# Side-chain replacements in a minibinder against FKBP1B

The target is the peptidyl-prolyl cis-trans isomerase FKBP1B: MGVEIETISPGDGRTFPKKGQICVVHYTGMLQNGKKFDSSRDRNKPFKFRIGKQEVIKGFEEGAAQMSLGQRAKLTCTPDVAYGATGHPGVIPPNATLIFDVELLNLE

The starting design is a minibinder of 69 residues: MIRPKQRRIDDEPYFFGKDEGDFYRVKASKKVDWNNFDPSVAVKLKPEDLEEFADVVEQLENPDLLSVI

In silico complex, binder last:
């Protein structure tokens, strides 16, 4: 169990995030039933995180690390790389598999 | 009340929250009620922690940045 990656649109295939870099992404997070729980696109503001610093859930970080610049991909994160049995009360139920539509816009 | 933010420390998930101007962290497994927060069950962030966890602090102070992930 872990993160599975399915390419929606290819990136450059050569420029990958390195630990300590800032990933600039757009993402939409959904439960398996299709219910959206979060989206940077709805905020019209790209989300930034520093890769390799555990700033985001494990599956999102591991999936993003395998994406090249410009790639758009579907990440499927099992609970063990997401919020596990605890969930995120009021937002993510326990033991939830999460689906993300992620686009790696830039590295800084 | 601002929604708490999960962040991992050494692969262990924690929730970080803001209460009355101070920042706190607690292991995710503790199931803290942030709407009726009891600071005695959490670790208050020290000034050095604010630098180390600046990513979370920024999101808790700026709701436009606050992500679930």
């Amino acid at each position: 169990m872990g993160v599975e990656i399915e390419t929606i649109s290819p990136g450059d295939g050569r420029t990958f995030p390195k630990k300590g870099q800032i990933c600039v992404v757009h993402y939409t997070g959904m439960l398996q039933n299709g219910k959206k729980f979060d989206s940077s696109r709805d905020r019209n503001k790209p989300f930034k995180f520093r890769i390799g610093k555990q700033e985001v859930i494990k599956g999102f970080e591991e999936g993003a690390a395998q994406m090249s610049l410009g790639q758009r991909a579907k990440l499927t994160c099992t609970p063990d790389v997401a919020y596990g049995a605890t969930g995120h009360p009021g937002v993510i139920p326990p033991n939830a598999t999460l689906i993300f539509d992620v686009e790696l816009l830039n590295l800084e | 009340m601002i929604r708490p933010k999960q962040r991992r420390i050494d692969d262990e998930p924690y929730f970080f929250g803001k209460d009355e101007g101070d920042f706190y962290r607690v292991k995710a497994s503790k199931k803290v009620d942030w709407n009726n927060f009891d600071p005695s069950v959490a670790v208050k962030l020290k000034p050095e922690d604010l630098e180390e966890f600046a990513d979370v602090v920024e999101q808790l102070e700026n709701p436009d940045l606050l992500s679930v992930i």

The site centers on a hydrophobic pocket lined by target Y27, F47, V56, I57, F60 and F100. It is flanked by the largely polar target stretch from K53 to E61 and by a target loop carrying Y83, H88, P89 and V91. The starting binder places its last residue, I69, in the pocket with V68 alongside, while its first strand crosses both flanks.

All structures and binding outcomes described here are computed rather than measured. Each round modifies the current lead, the best design so far.

## Round 1: D64S

Binder D64 lies in a loop and only grazes target R43. Following D64S, the binder is predicted to hold the target about as tightly as the starting design.

Serine grazes the same arginine, suggesting that a negative charge adds little at so marginal a contact. The replacement is not kept.

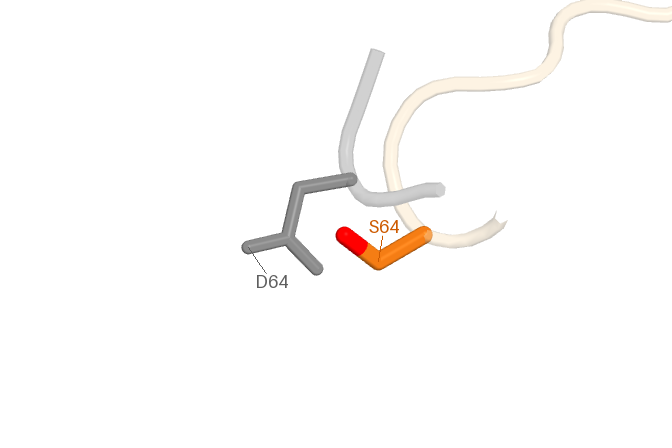
D64S, with the old side chain gray and the new one orange; target residues, blue in close-ups, are too distant to appear here. Dashes in these pictures mark polar contacts in a single prediction; the text follows the consensus of the predictions, so the two can differ.

## Round 2: F15Y

Binder F15, on the second strand, rests against target H88 and P89. When F15Y is applied, predicted binding persists essentially unchanged.

Tyrosine keeps both contacts and adds a hydrogen bond to the backbone of target G87, while binder R3 leaves target H88. The new bond may only repay the cost of taking a hydroxyl out of water. F15 stays.

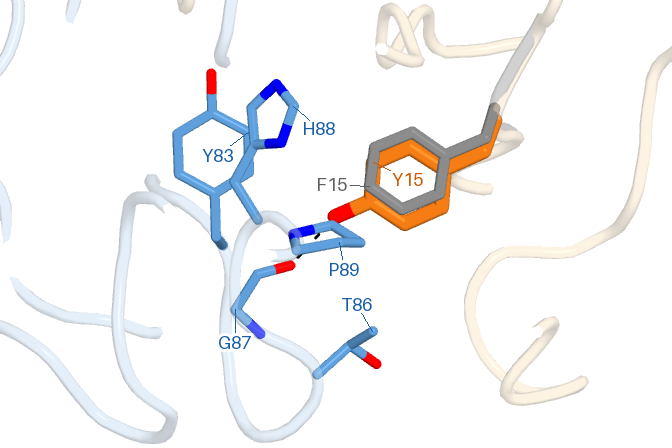
F15Y beside target Y83, T86, G87, H88 and P89.

## Round 3: A28S

Binder A28, in a loop, makes glancing contact with target T86. If the binder is edited by A28S, it is expected to bind about as strongly.

Serine likewise only brushes that threonine. Elsewhere, binder W34 meets target P89, and binder V68 takes over from R3 against target H88, with no apparent net benefit. The starting design remains the current lead.

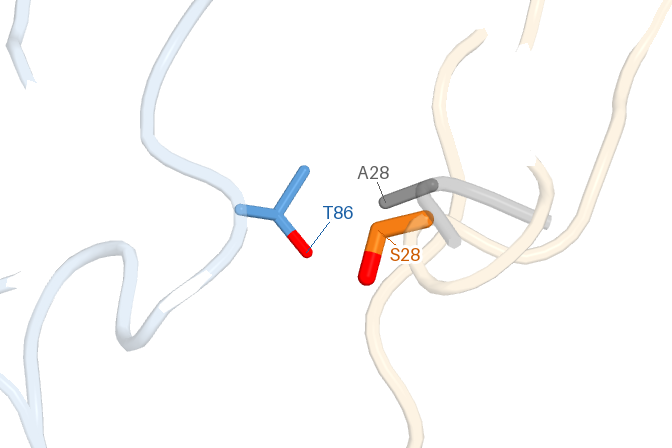
A28S beside target T86.

## Round 4: R3L

Binder R3, just ahead of the first strand, leans on target H88. Relative to the current lead, R3L makes the modelled interaction neither stronger nor weaker.

Leucine finds no lasting partner on the target, so the arginine's contact appears dispensable. The replacement is set aside.

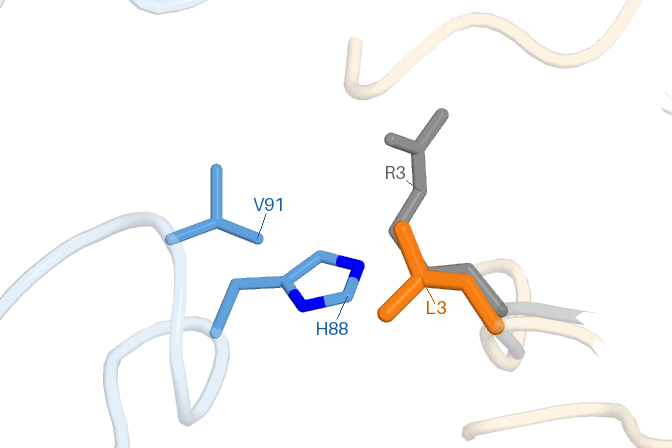
R3L with target H88 and V91.

## Round 5: Q6Y

Binder Q6, on the first strand, lies against target Y83. Following Q6Y, the binder is predicted to bind more tightly.

Tyrosine touches target I57 as well as Y83, and its broad ring probably covers more hydrophobic surface than glutamine can. Binder V68 also shifts its packing from target Y83 to H88, which binder R3 releases. Q6Y joins the current lead.

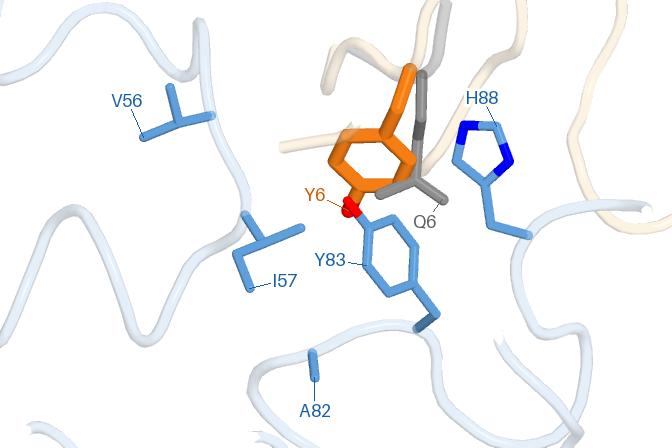
Q6Y among target V56, I57, A82, Y83 and H88.

## Round 6: Y6S + G17F + V68I

Binder Y6 spans target I57 and Y83, while binder G17, on the second strand, has no stable contact. Binder V68 sits against target F37, D38, H88 and V91, and its backbone hydrogen-bonds to target D38 and Y83. When Y6S + G17F + V68I is applied, binding is expected to weaken.

Serine loses target I57, phenylalanine finds no steady partner, and isoleucine preserves the valine's contacts. New contacts elsewhere with target T86 and P89 do not appear to compensate. The missing tyrosine ring is a plausible cause, although this round cannot separate the three replacements. None is kept.

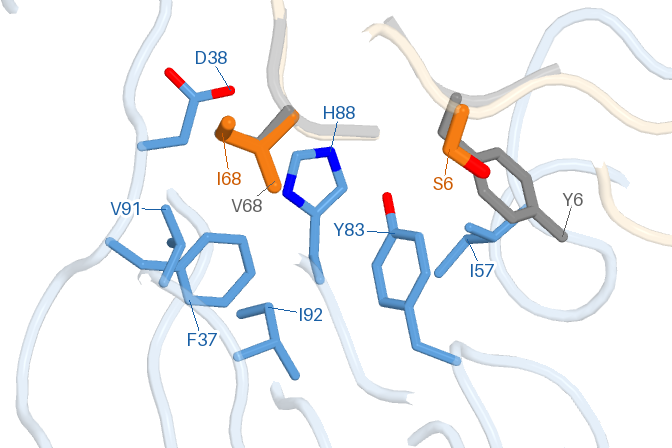
V68I and Y6S with target F37, D38, I57, Y83, H88 and V91.

## Round 7: I69V

Binder I69 nestles among target Y27, F47, V56, F60 and F100, and shares a backbone hydrogen bond with target I57. If the binder is edited by I69V, it is predicted to bind more strongly.

Valine, one carbon smaller, retains all these partners. Its backbone takes over the hydrogen bond to target Y83 from binder V68, which now packs against that tyrosine. The shorter side chain may let the tail settle more comfortably into the pocket. The current lead becomes Q6Y + I69V.

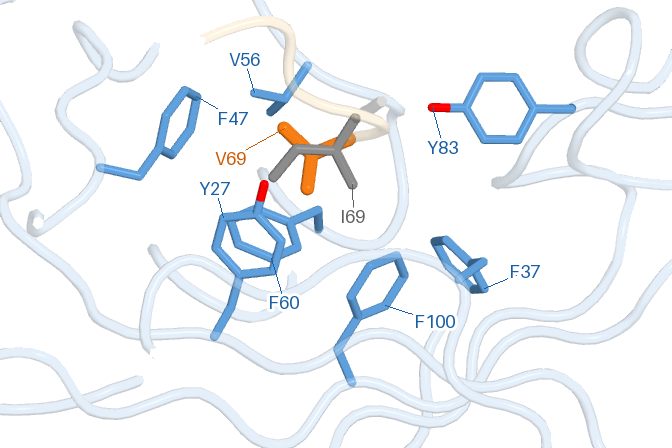
I69V surrounded by target Y27, F37, F47, V56, F60, Y83 and F100.

## Round 8: Y6W + D55Y + V68Y

Binder Y6 now touches target V56, I57 and Y83. Binder D55, on the helix, lies against the similarly charged target E55, and binder V68 contacts target F37, D38, Y83, H88, V91 and I92. Relative to the current lead, Y6W + D55Y + V68Y makes the predicted interaction much weaker.

Binder Y55 removes the pairing of like charges and adds target F47 and F49. However, binder W6 loses target V56, and binder Y68 loses packing against target Y83 and I92, despite gaining a backbone hydrogen bond to the former. The larger rings may fit poorly, but no single one can be blamed. All three are dropped.

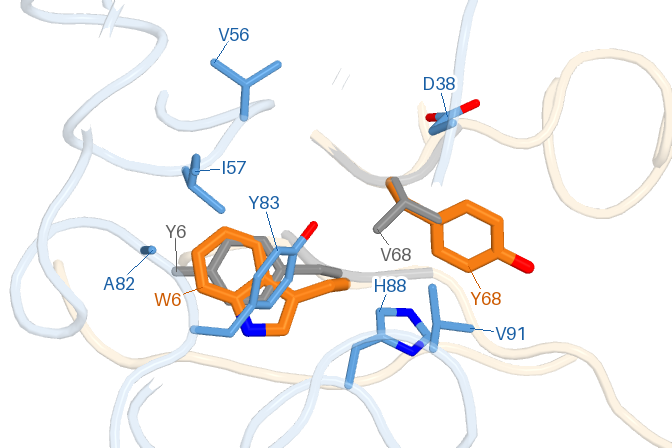
V68Y and Y6W with target D38, V56, I57, Y83, H88 and V91.

## Round 9: R8W + D10S + L65Y

Binder R8, on the first strand, pairs its backbone with that of target Q54. It also lies against target Q54 and K58, hydrogen-bonds to the backbone of target V56, and forms a salt bridge with target E61. In the binder's loops, the D10 backbone bonds to target Q54, and L65 touches target K45. Following R8W + D10S + L65Y, the binder is predicted to bind far less tightly.

The modelled complex is too uncertain for new contacts to be assigned. Loss of the arginine's polar network is a reasonable suspect, though the other replacements may contribute. The current lead stands.

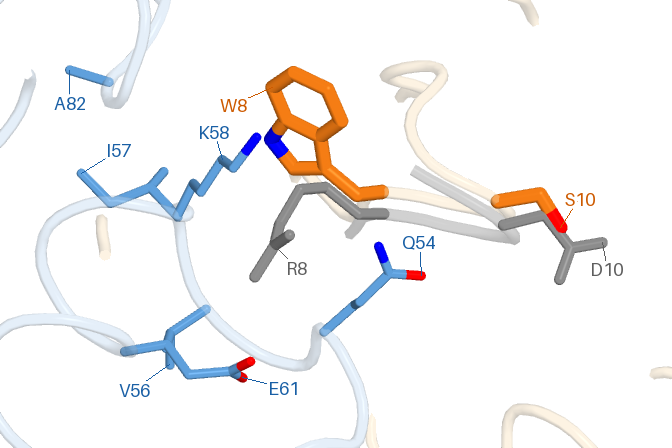
R8W and D10S with target Q54, V56, K58 and E61.

## Round 10: Y6V

Binder Y6 covers target V56, I57 and Y83. When Y6V is applied, binding is expected to weaken sharply.

Valine reaches only target Y83, whose hydrogen bond moves from binder V69 back to V68. Binder P4 gains contact with target H88. Hydrophobicity alone seems insufficient here, perhaps because a short, branched side chain cannot span the surface that tyrosine covers. Y6 stays.

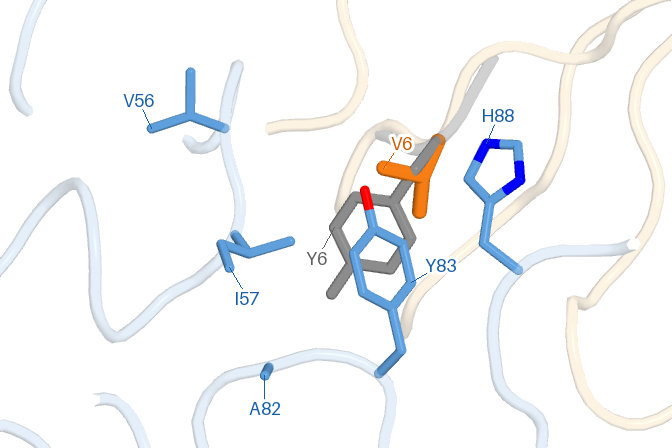
Y6V among target V56, I57, A82, Y83 and H88.

## Round 11: L50V

Binder L50 lies on the helix and has no persistent contact with the target. If the binder is edited by L50V, it is predicted to bind about as strongly.

Valine also stays clear of the target, which probably explains the neutral result. It is not carried forward.

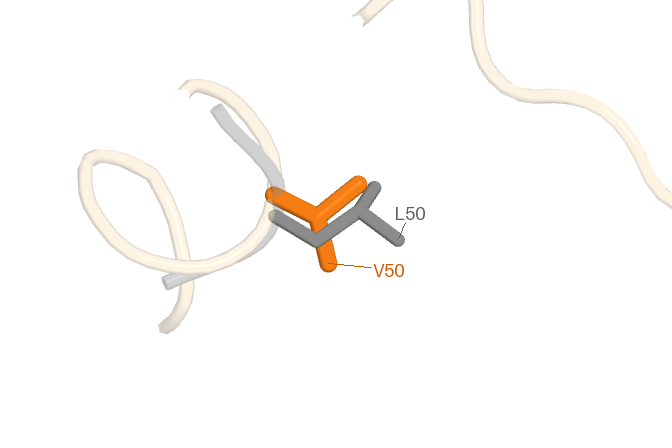
L50V, with no target residue near enough to be drawn.

## Round 12: R8Q

Binder R8 engages target Q54, V56, K58 and E61. Relative to the current lead, R8Q makes the computed interaction weaker.

Glutamine still touches target Q54 and bonds to the backbone of target V56. It loses the salt bridge, the backbone pairing and the contact with target K58, and binder Y6 slips off target V56. Both charge and reach probably matter, and R8 is retained.

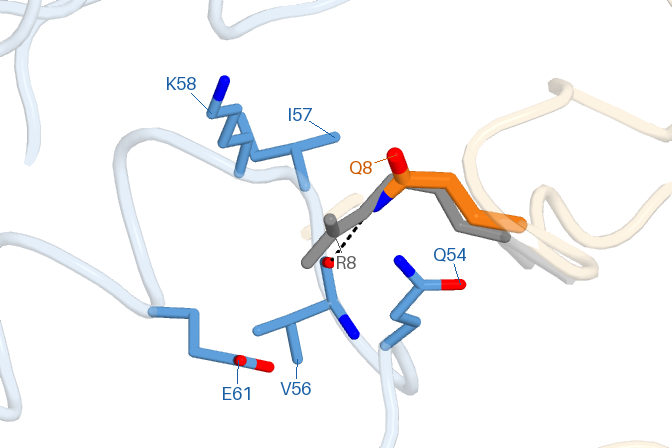
R8Q with target Q54, V56, I57, K58 and E61.

## Round 13: R8N

The starting point is again binder R8, linking the target backbone at Q54 and V56 to the charge of target E61. Following R8N, the binder is predicted to bind far less tightly.

Asparagine keeps only the packing against target Q54, and binder Y6 again loses target V56. One methylene shorter than glutamine, asparagine apparently cannot make even the hydrogen bond to target V56, which fits the larger penalty. The current lead is unchanged.

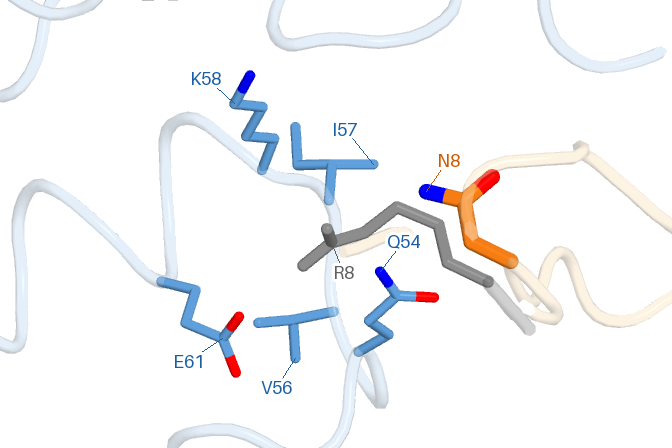
R8N with target Q54, V56, I57, K58 and E61.

## Round 14: P4F + Y6Q + E61D

On the binder's first strand, P4 touches target P89, and Y6 covers target V56, I57 and Y83. The binder's own E61, on the helix, has no regular target partner. When P4F + Y6Q + E61D is applied, binding is expected to strengthen.

Phenylalanine lies against both H88 and P89 of the target, and binder F15 gains target T86. Glutamine touches only target Y83, and aspartate remains off the interface. Aromatic packing on the histidine and proline rings may outweigh the loss of tyrosine, but P4F is not tested alone. All three enter the current lead, returning position 6 to its original residue.

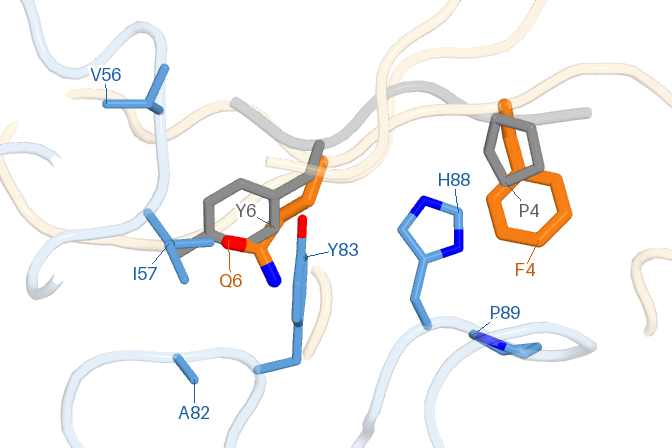
Y6Q and P4F with target V56, I57, Y83, H88 and P89.

## Round 15: V68I

Binder V68 contacts target F37, D38, Y83, H88, V91 and I92, with a backbone hydrogen bond to target D38. If the binder is edited by V68I, its predicted affinity stays about the same.

Isoleucine reproduces every contact, so the site seems to tolerate an extra carbon without rewarding it. This also hints that V68I is not the main liability in round 6. V68 stays.

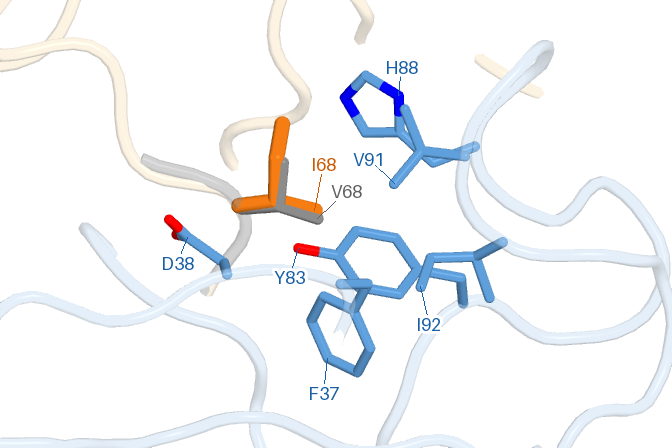
V68I among target F37, D38, Y83, H88, V91 and I92.

## Round 16: R7G

Binder R7, on the first strand, hydrogen-bonds to the backbone of target K53 and lies along target E55. Relative to the current lead, R7G makes the modelled interaction much weaker.

Glycine merely skims target Q54 and E55, although binder K5 gains a hydrogen bond to the backbone of target E55. Besides removing contacts, glycine probably loosens the strand that positions binder R8. R7 is retained.

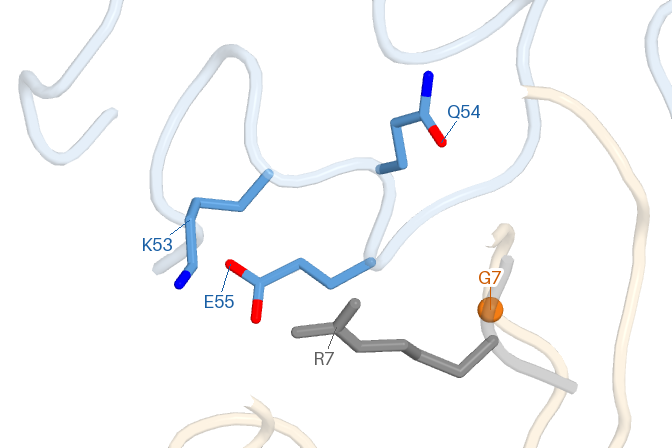
R7G beside target K53, Q54 and E55.

## Round 17: F4A + Q6Y + S67T

Binder F4 rests on target H88 and P89, binder Q6 on target Y83, and binder S67, in the tail, on target F47. Following F4A + Q6Y + S67T, the binder is predicted to bind less tightly.

Alanine offers only a backbone hydrogen bond to target H88, tyrosine regains target V56 and I57, and threonine keeps target F47. Among other shifts, binder R7 loses its bond to target K53, and binder W34 leaves target P89. Since Q6Y alone is favorable in round 5, removing the phenylalanine ring is a likely cause, though S67T cannot be excluded. None is kept.

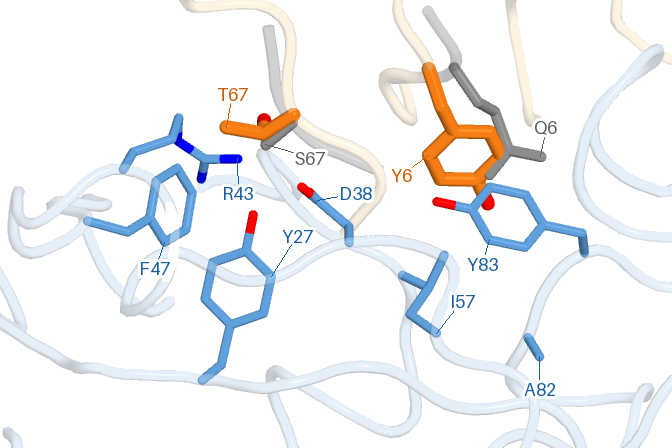
Q6Y and S67T with target Y27, D38, R43, F47, I57 and Y83.

## The final design: P4F + E61D + I69V

The best design overall comes from round 14 and is predicted to bind far more strongly than the starting design.

Its sequence is: MIRFKQRRIDDEPYFFGKDEGDFYRVKASKKVDWNNFDPSVAVKLKPEDLEEFADVVEQLDNPDLLSVV

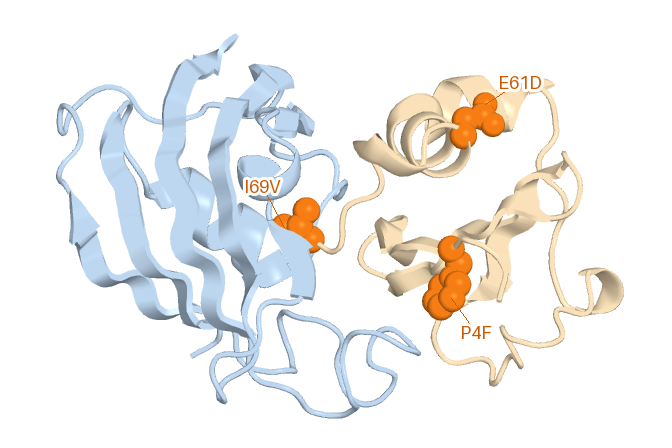
The final complex, with the target pale blue, the binder pale orange, and the side chains from P4F + E61D + I69V as orange spheres.

## What FKBP1B wants from a binder

The predictions favor a compact aliphatic tail in and beside the pocket, with its backbone bonded to target D38, I57 and Y83. Valine is preferred to isoleucine at binder position 69, and either serves at 68.

Along the polar flank, they favor arginine at binder positions 7 and 8. Both hydrogen-bond to the target backbone, and R8 also pairs with target E61. Against target H88 and P89, they favor an aromatic ring at binder position 4, although that evidence comes from combined replacements, and accept phenylalanine or tyrosine at 15. At binder position 6, tyrosine is preferred in single comparisons, but the best design has glutamine, and Y6 together with F4 remains untested.

The predictions argue against glycine at binder position 7, shorter neutral side chains at 8 and valine at 6, and against bulky rings introduced together at 6, 55 and 68. Replacements at the margins or away from the target, at binder positions 3, 28, 50 and 64, leave computed binding about where it is.